Fitting a minibinder to the pyocin activator PrtN

The binder covered a patch of PrtN, the pyocin activator protein from Marinagarivorans cellulosilyticus, made of helix and neighbouring loops. That surface mixed aromatic and aliphatic side chains with exposed backbone and several charged groups. Structures and binding outcomes here were all computed, and no experiment stands behind them.

The target sequence was: MMPAEADLEREIYTSLFEAYGPVVTGKALWSALGYISDDAFRMSISRGEMPIPLFGIEKRRGRYALVKEVARFLAQQRTQNLESPKREEVNYVTVER

The starting minibinder, 91 residues long, was: SDMTVEELFELAKEAMKEDENGDGDEAVNILIAAAILLAYEALKEELKEKGEKTTPENFDEYEESDEFEEAVQKNLKKLWEEIEKEIEEEQ

The predicted pose of the binder on its target:
Amino acid sequence: MMPAEADLEREIYTSLFEAYGPVVTGKALWSALGYISDDAFRMSISRGEMPIPLFGIEKRRGRYALVKEVARFLAQQRTQNLESPKREEVNYVTVER
Amino acid sequence: SDMTVEELFELAKEAMKEDENGDGDEAVNILIAAAILLAYEALKEELKEKGEKTTPENFDEYEESDEFEEAVQKNLKKLWEEIEKEIEEEQ
Repeated sequence: MMPAEADLEREIYTSLFEAYGPVVTGKALWSALGYISDDAFRMSISRGEMPIPLFGIEKRRGRYALVKEVARFLAQQRTQNLESPKREEVNYVTVER
Repeated sequence: SDMTVEELFELAKEAMKEDENGDGDEAVNILIAAAILLAYEALKEELKEKGEKTTPENFDEYEESDEFEEAVQKNLKKLWEEIEKEIEEEQ
């Protein structure tokens, strides 16, 4: 029998993947993480308080996350299994205009 | 160092074939880059239809817009779906 958190994670993952594919960005991303605004989201990033890994592009504002990481985070939050917040880094790439 | 959307698409497809059970970070980075380039092409086409030229200010404003976010999200999903379809067809 799988744990209740793992069942919830799969359910969230399936829903998010069906909506967005493997990667989520923008309002969909920060609202899923529980931020009330883009500004709150970016403040959390600047303070090193991001609970999941993010991707970004050098010199650009966009931030991206794997849907699987969002689902894992949300399942953990819903079951209250987090003992301490994790600090995650932004992975940058370069895109030519 | 400058790759086209078509080149990035093929690179992402090969990365997905090679790393199905791995982390997948390489394919994701490539997909993000391709999705952004597609959004840039859409901006360029829109400006051309209006008879306007591309400027750094046009890109800066676009990159901060809801339209850009929505385009990139849509492009990511479409690229993923197209790559999976091609992988399946090649088998």

The binder met the target mainly through its second, third and fourth helices. Every edit was to the binder, and each mutant was built from and compared with the current lead, initially the starting design.

The first mutant changed Gly22 to Glu, in a loop with no steady target contact, and Val72 to Thr, where the valine lay against target Tyr64. It was predicted to strengthen binding and became the current lead. Thr72 kept that packing, as a similarly shaped residue might, while Glu22 made no lasting contact. The contacts did not explain the gain.

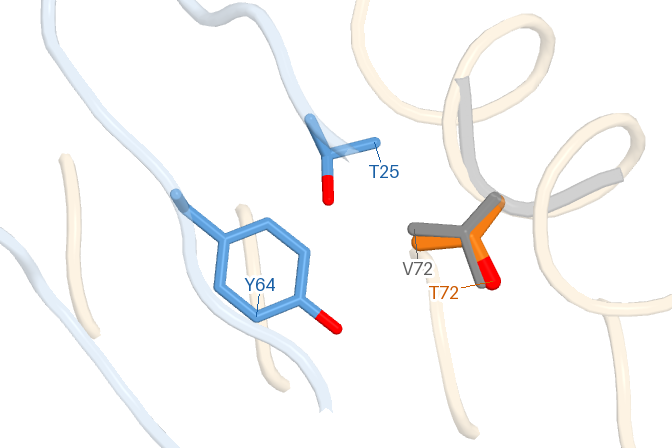
Val72 to Thr near target Thr25 and Tyr64, with the old side chain gray, the new one orange and target residues blue. Here and below, any dashes link polar atoms that lie close in one sampled model; the discussion ignores those that don't recur across predictions.

Next came Asp23 to Ala, Asp60 to Ala and Leu76 to Lys. Asp23 had grazed target Lys68, Asp60 had paired with target Arg97, and Leu76 had rested on target Val23 and Tyr64. The prediction was for much weaker binding, with no reliable pose. Losing a salt bridge or putting charge on a nonpolar patch could each have been responsible.

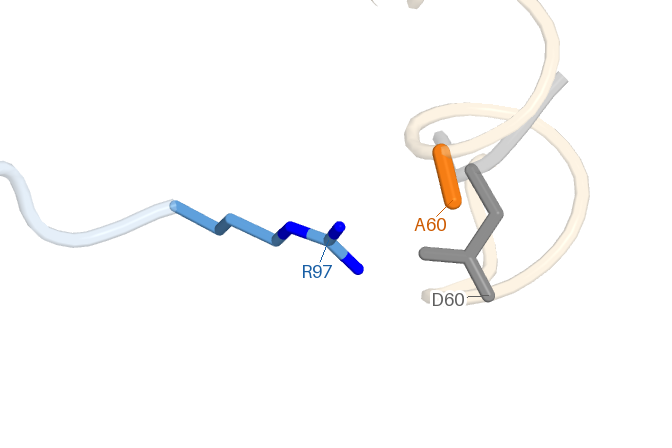
Asp60 to Ala near target Arg97, overlaid on the earlier pose.

A single edit, Ala33 to Gln, replaced a second-helix residue that only brushed target Val95. It was predicted to weaken binding greatly, and the binder could no longer be placed confidently. The longer side chain may have crowded the target in this particular arrangement.

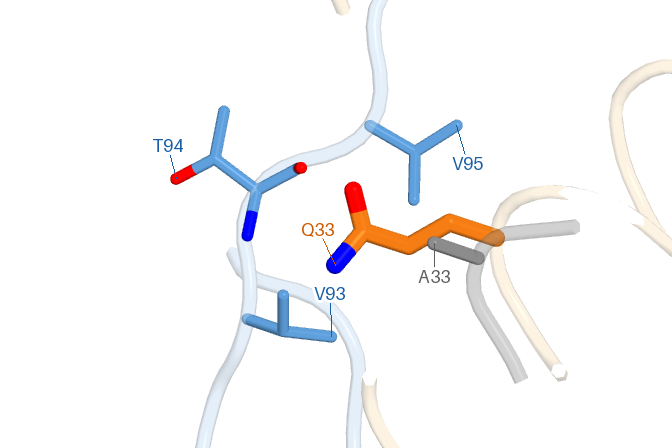
Ala33 to Gln near target Val93, Thr94 and Val95, overlaid on the earlier pose.

Another mutant combined Asp60 to Glu, Glu63 to Asp and Trp80 to Val. Both acids had formed salt bridges with target Arg97, Glu63 also with target Arg60, and Trp80 had covered target Phe17 and Pro22. Predicted binding weakened sharply, leaving no trustworthy pose. The acids kept their charge but changed reach, and valine offered far less surface than tryptophan; either could have mattered.

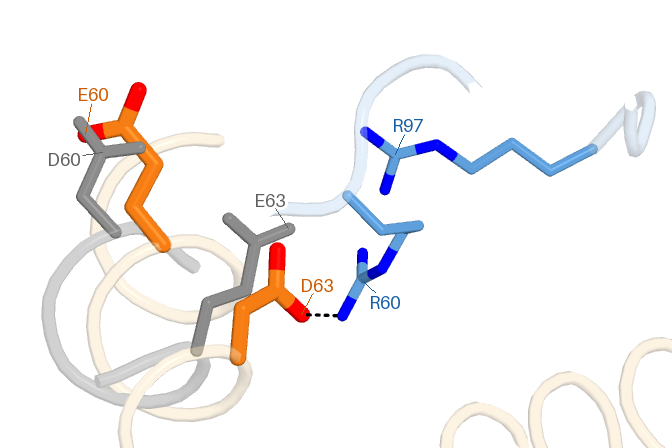
Glu63 to Asp and Asp60 to Glu near target Arg60 and Arg97.

Then Asp23 to Asn was joined by Asn29 to Tyr and Trp80 to Tyr. On the target, the old residues had respectively skimmed Lys68, touched Phe55 and Val93, and covered Phe17 and Pro22. This mutant was predicted to strengthen binding and took over as the current lead. Tyr29 lay on target Phe55 and Leu66, Tyr80 kept the tryptophan's partners, and binder Asp25 gained a salt bridge to target Lys68. A ring at position 29 plausibly suited its hydrophobic neighbours, although no edit was tested alone.

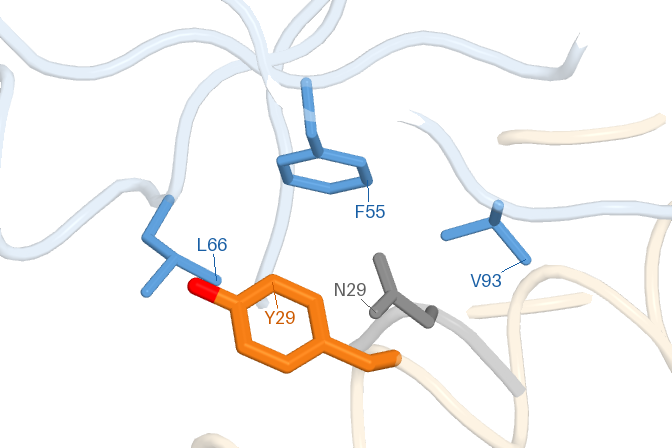
Asn29 to Tyr near target Phe55, Leu66 and Val93.

Asp25 to Thr, Gln73 to Tyr and Leu76 to Phe followed. Asp25 had contacted target Leu66 and Lys68, Gln73 had touched target Tyr20 and hydrogen-bonded to the backbone of target Val23, and Leu76 had sat on target Pro22 and Val23. Together they were predicted to weaken binding severely. No confident pose emerged, perhaps because a charge pair vanished while two bulky rings met a closely fitted loop.

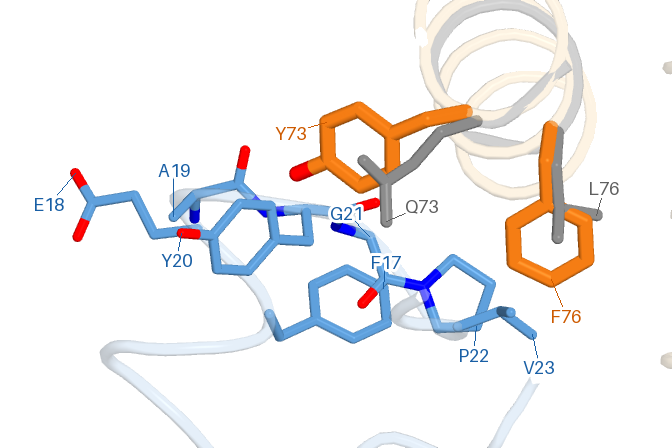
Gln73 to Tyr and Leu76 to Phe beside target Phe17 through Val23, overlaid on the earlier pose.

Asp25 to Pro, on its own, altered the second-helix acid that touched target Leu66 and paired with target Lys68. It was predicted to weaken binding. Proline kept the leucine contact but could not form the salt bridge, the likeliest cost, though contacts also shifted elsewhere.

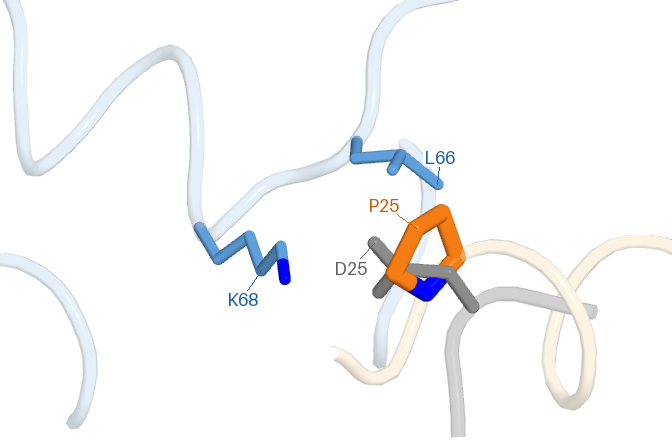
Asp25 to Pro near target Leu66 and Lys68.

Tyr40 to Gln changed a second-helix residue that had hydrogen-bonded to target Arg60 and leaned on target Arg97. The edit was predicted to strengthen binding, making this the current lead. Gln40 held no steady contact, but binder Phe68 now packed on target Arg60, while binder Glu69 formed a salt bridge with that arginine and a hydrogen bond to target Tyr64. Removing the ring may have freed the arginine for other partners.

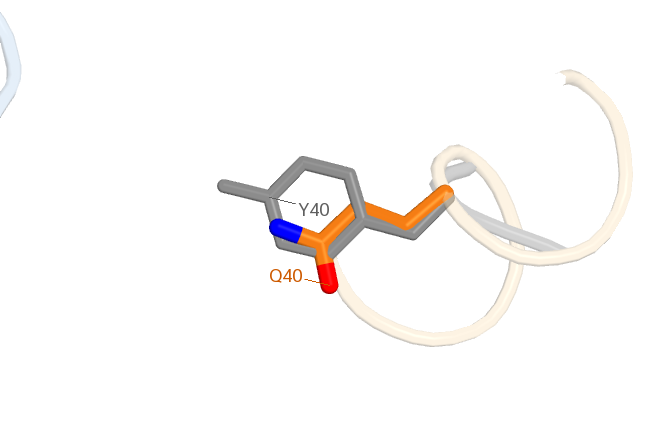
Tyr40 to Gln, with the old binder overlaid on the new pose and no target residue near enough to draw.

The following mutant carried Gly24 to Ser, Ala33 to Gln and Glu69 to Asp. Gly24 had grazed target Lys68, Ala33 now had no steady partner, and Glu69 had engaged target Arg60 and Tyr64. Predicted binding strengthened, and all three edits entered the current lead. The shorter Asp69 settled on target Thr25 and Gly26, while binder Glu63 and Glu64 paired with target Arg60 and Arg61, a redistribution that may have helped. Neither Ser24 nor Gln33 made steady contact. Glutamine at 33 was thus tolerated here, suggesting that its earlier cost depended on context.

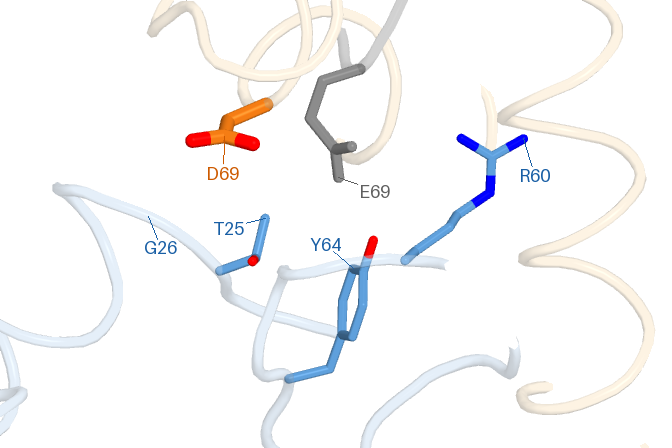
Glu69 to Asp near target Thr25, Gly26, Arg60 and Tyr64.

Gln40 to Leu was then paired with Glu64 to Ala. The glutamine had hardly reached target Arg60, whereas the glutamate had a salt bridge to target Arg61. The pair was predicted to weaken binding substantially. Both new residues only grazed those arginines, and binder Asp25, Asp69 and Leu76 each lost a packing contact. The damage seemed distributed, with no clear single cause.

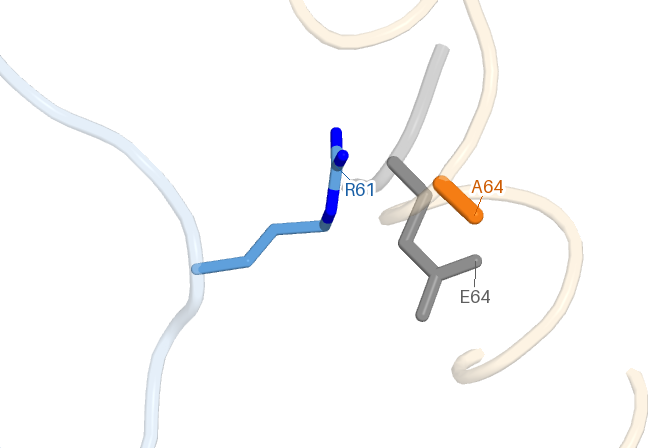
Glu64 to Ala, from the double mutant, near target Arg61.

Glu64 to Ala was also tried alone, again replacing the third-helix partner of target Arg61. It was predicted to leave binding essentially unchanged, so the current lead stayed. Alanine scarcely touched the arginine, implying that this salt bridge was dispensable, perhaps because water competes well for such pairs.

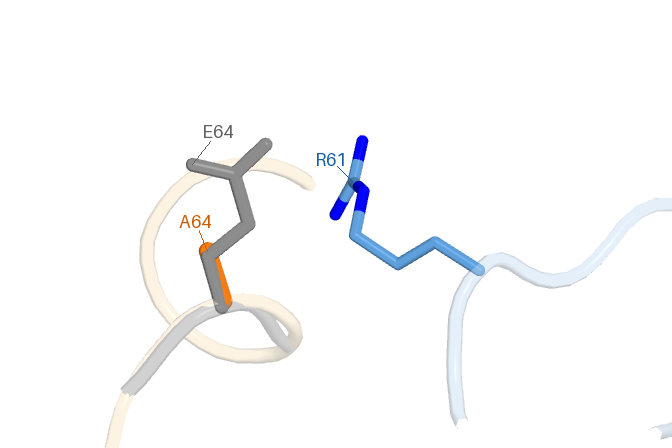
Glu64 to Ala near target Arg61, with the old binder overlaid on the new pose.

Glu81 to Ala shortened a fourth-helix residue lying against target Phe17. This was predicted to weaken binding. Ala81 lost that contact, and binder Lys77 slipped off target Phe17 and Glu18; new contacts near the target's C-terminus did not compensate. The glutamate's methylene groups had probably helped cover the ring.

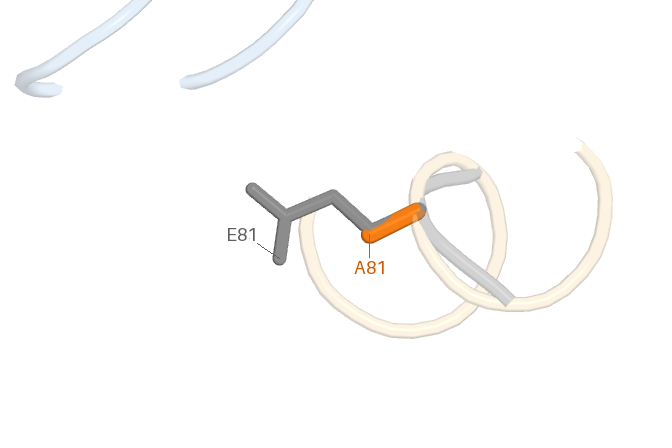
Glu81 to Ala, with the old binder overlaid on the new pose and no target residue in drawing range.

A further mutant grouped Ala15 to Val and Glu49 to Ala, both without steady target partners, with Glu81 to Ala at the Phe17 contact. The prediction was again for weaker binding. None of the new residues held a contact, and binder Lys77 once more left target Phe17, pointing to the shared edit at 81.

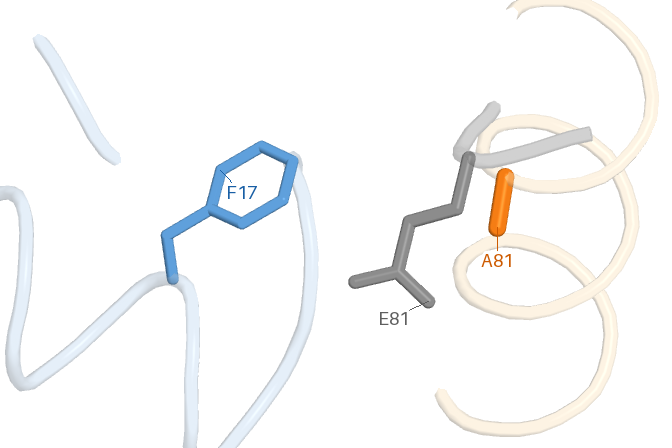
Glu81 to Ala, from the triple mutant, near target Phe17.

Gln40 to Leu and Glu64 to Ala, at the sites facing target Arg60 and Arg61, returned alongside Lys53 to Pro, in a loop without steady target contact. Predicted binding stayed about level, and the current lead was retained. The pose shifted, bringing Leu40 onto target Arg97 and binder Ile36 onto target Ile57. Proline may have offset the other two edits by reshaping its loop, since it never held the target itself.

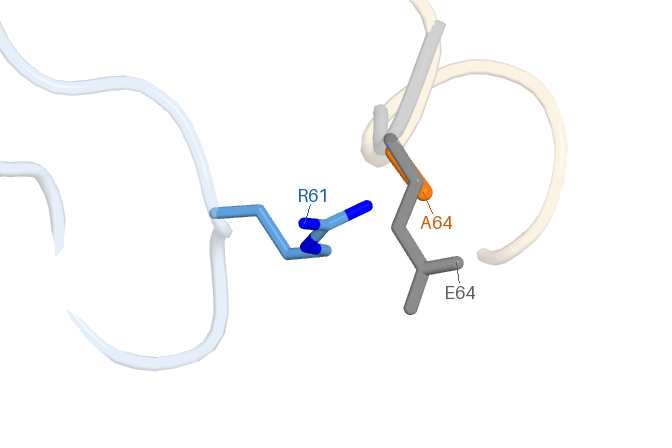
Glu64 to Ala near target Arg61, with the old binder overlaid on this mutant's pose.

Glu63 to Pro, Glu64 to Arg and Tyr80 to Phe came together. The glutamates had paired with target Arg60 and Arg61, and the tyrosine had covered target Phe17 and Pro22. They were predicted to weaken binding considerably. Phe80 kept its partners, but Pro63 lost the salt bridge, Arg64 sat beside target Arg61, and the pose moved. Charge repulsion and a proline within a helix were the likelier causes.

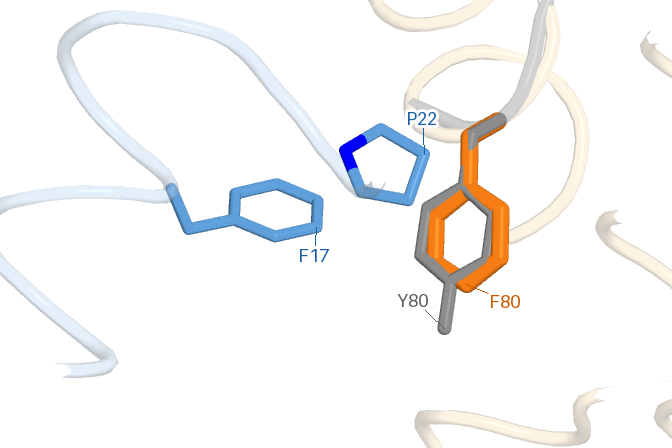
Tyr80 to Phe near target Phe17 and Pro22, with the old binder overlaid on the new pose.

Phe9 to Leu, Leu38 to Ala and Gln40 to Leu involved little of the interface, since only Gln40 had even brushed the target, at Arg60. The mutant was predicted to weaken binding. No new residue made steady contact, and binder Glu64 and Asp69 let go of target Arg61 and Thr25. Smaller hydrophobic residues may have loosened the binder's own packing.

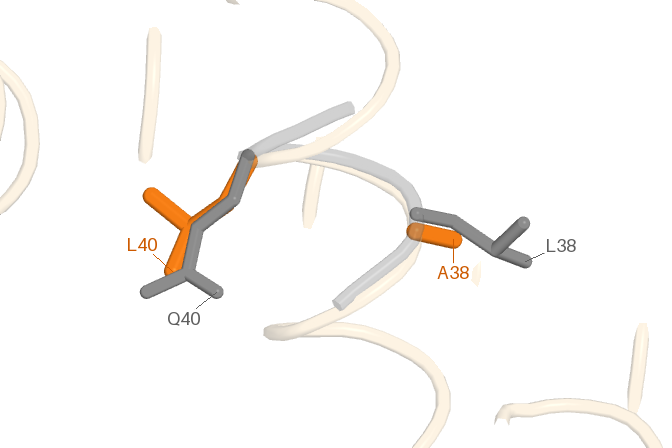
Gln40 to Leu and Leu38 to Ala, with the old binder overlaid on the new pose and no target residue close enough to show.

In the fourth helix, Phe68 to Gln accompanied Gln73 to Ala and Tyr80 to Arg. Phe68 had skimmed target Arg60, Gln73 had lain on target Val24 and Thr25 with a hydrogen bond to the latter's backbone, and Tyr80 had covered target Phe17 and Pro22. Predicted binding weakened drastically, and no dependable pose remained. Losing the hydrogen bond and aromatic cover together was a plausible reason.

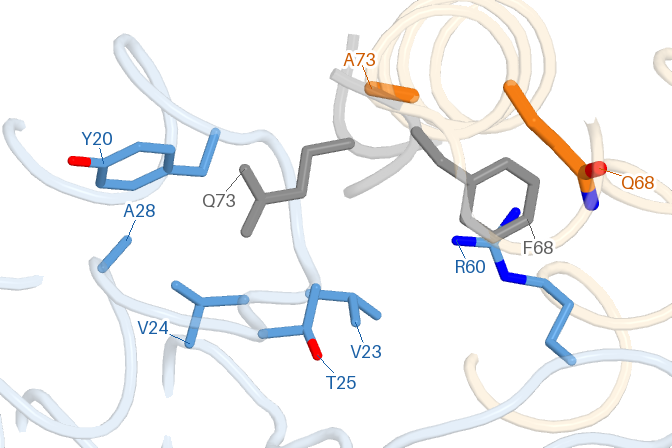
Gln73 to Ala and Phe68 to Gln near target Tyr20, Val23, Val24, Thr25 and Arg60.

Phe68 to Tyr, at the light contact with target Arg60, was combined with Glu84 to Met, which had no steady partner. These edits were predicted to weaken binding. Tyr68 just reached target Tyr64, Met84 held nothing, and binder Asp25 lost target Leu66 and Lys68. That distant loss may have mattered, though its cause was unclear.

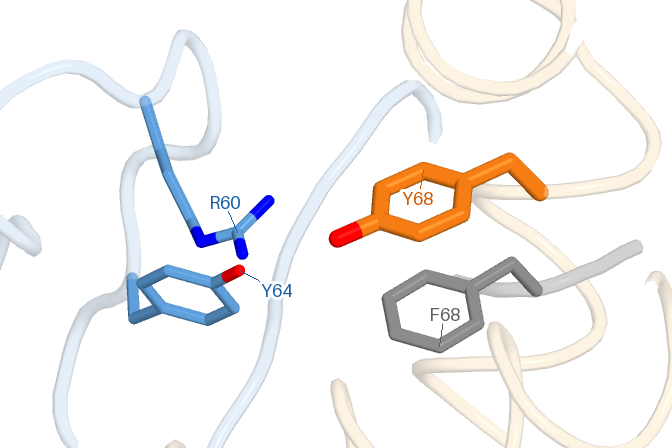
Phe68 to Tyr near target Arg60 and Tyr64.

The best design overall was therefore the lead that introduced Asp69. It carried Glu22, Asn23, Ser24, Tyr29, Gln33, Gln40, Asp69, Thr72 and Tyr80, and was predicted to bind far more strongly than the starting design, with a confidently modelled interface.

Its sequence was: SDMTVEELFELAKEAMKEDENENSDEAVYILIQAAILLAQEALKEELKEKGEKTTPENFDEYEESDEFDEATQKNLKKLYEEIEKEIEEEQ

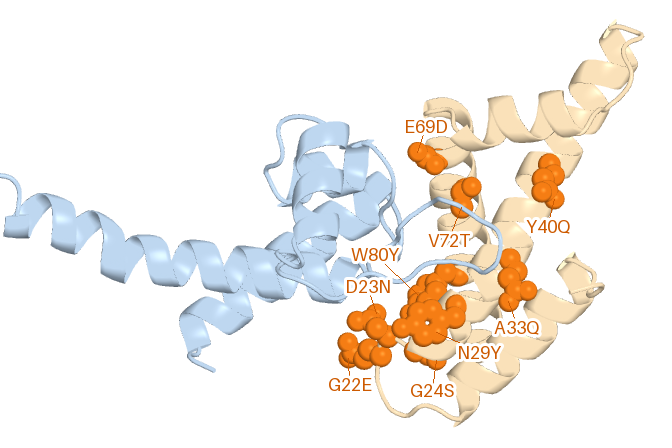
The final complex, with the target pale blue, the binder pale orange and side chains differing from the start as orange spheres.

Taken together, the predictions favored covering two nonpolar areas. Binder Val28, Tyr29 and Ile32 lay across target Pro22, Leu66, Phe55 and Ile57. Along the fourth helix, Leu76 and an aromatic residue at 80 covered target Val23, Pro22 and Phe17, with the long side chains of Lys77 and Glu81 also meeting Phe17.

Among polar contacts, they favored binder Asp25 opposite target Lys68, Glu63 opposite target Arg60, and Gln73 bonded to the target loop's backbone, with Asp69 nearby. Binder Asn23 also hydrogen-bonded to target Tyr13. Glutamine was preferred to tyrosine at 40, and the acid at 64 appeared optional.

The clearest things to avoid were proline at 25 and alanine at 81. With less certainty, because the edits came in groups, the predictions also disfavored replacing Gln73 or Leu76, losing the ring at 80, and facing the target's arginines with positive charge.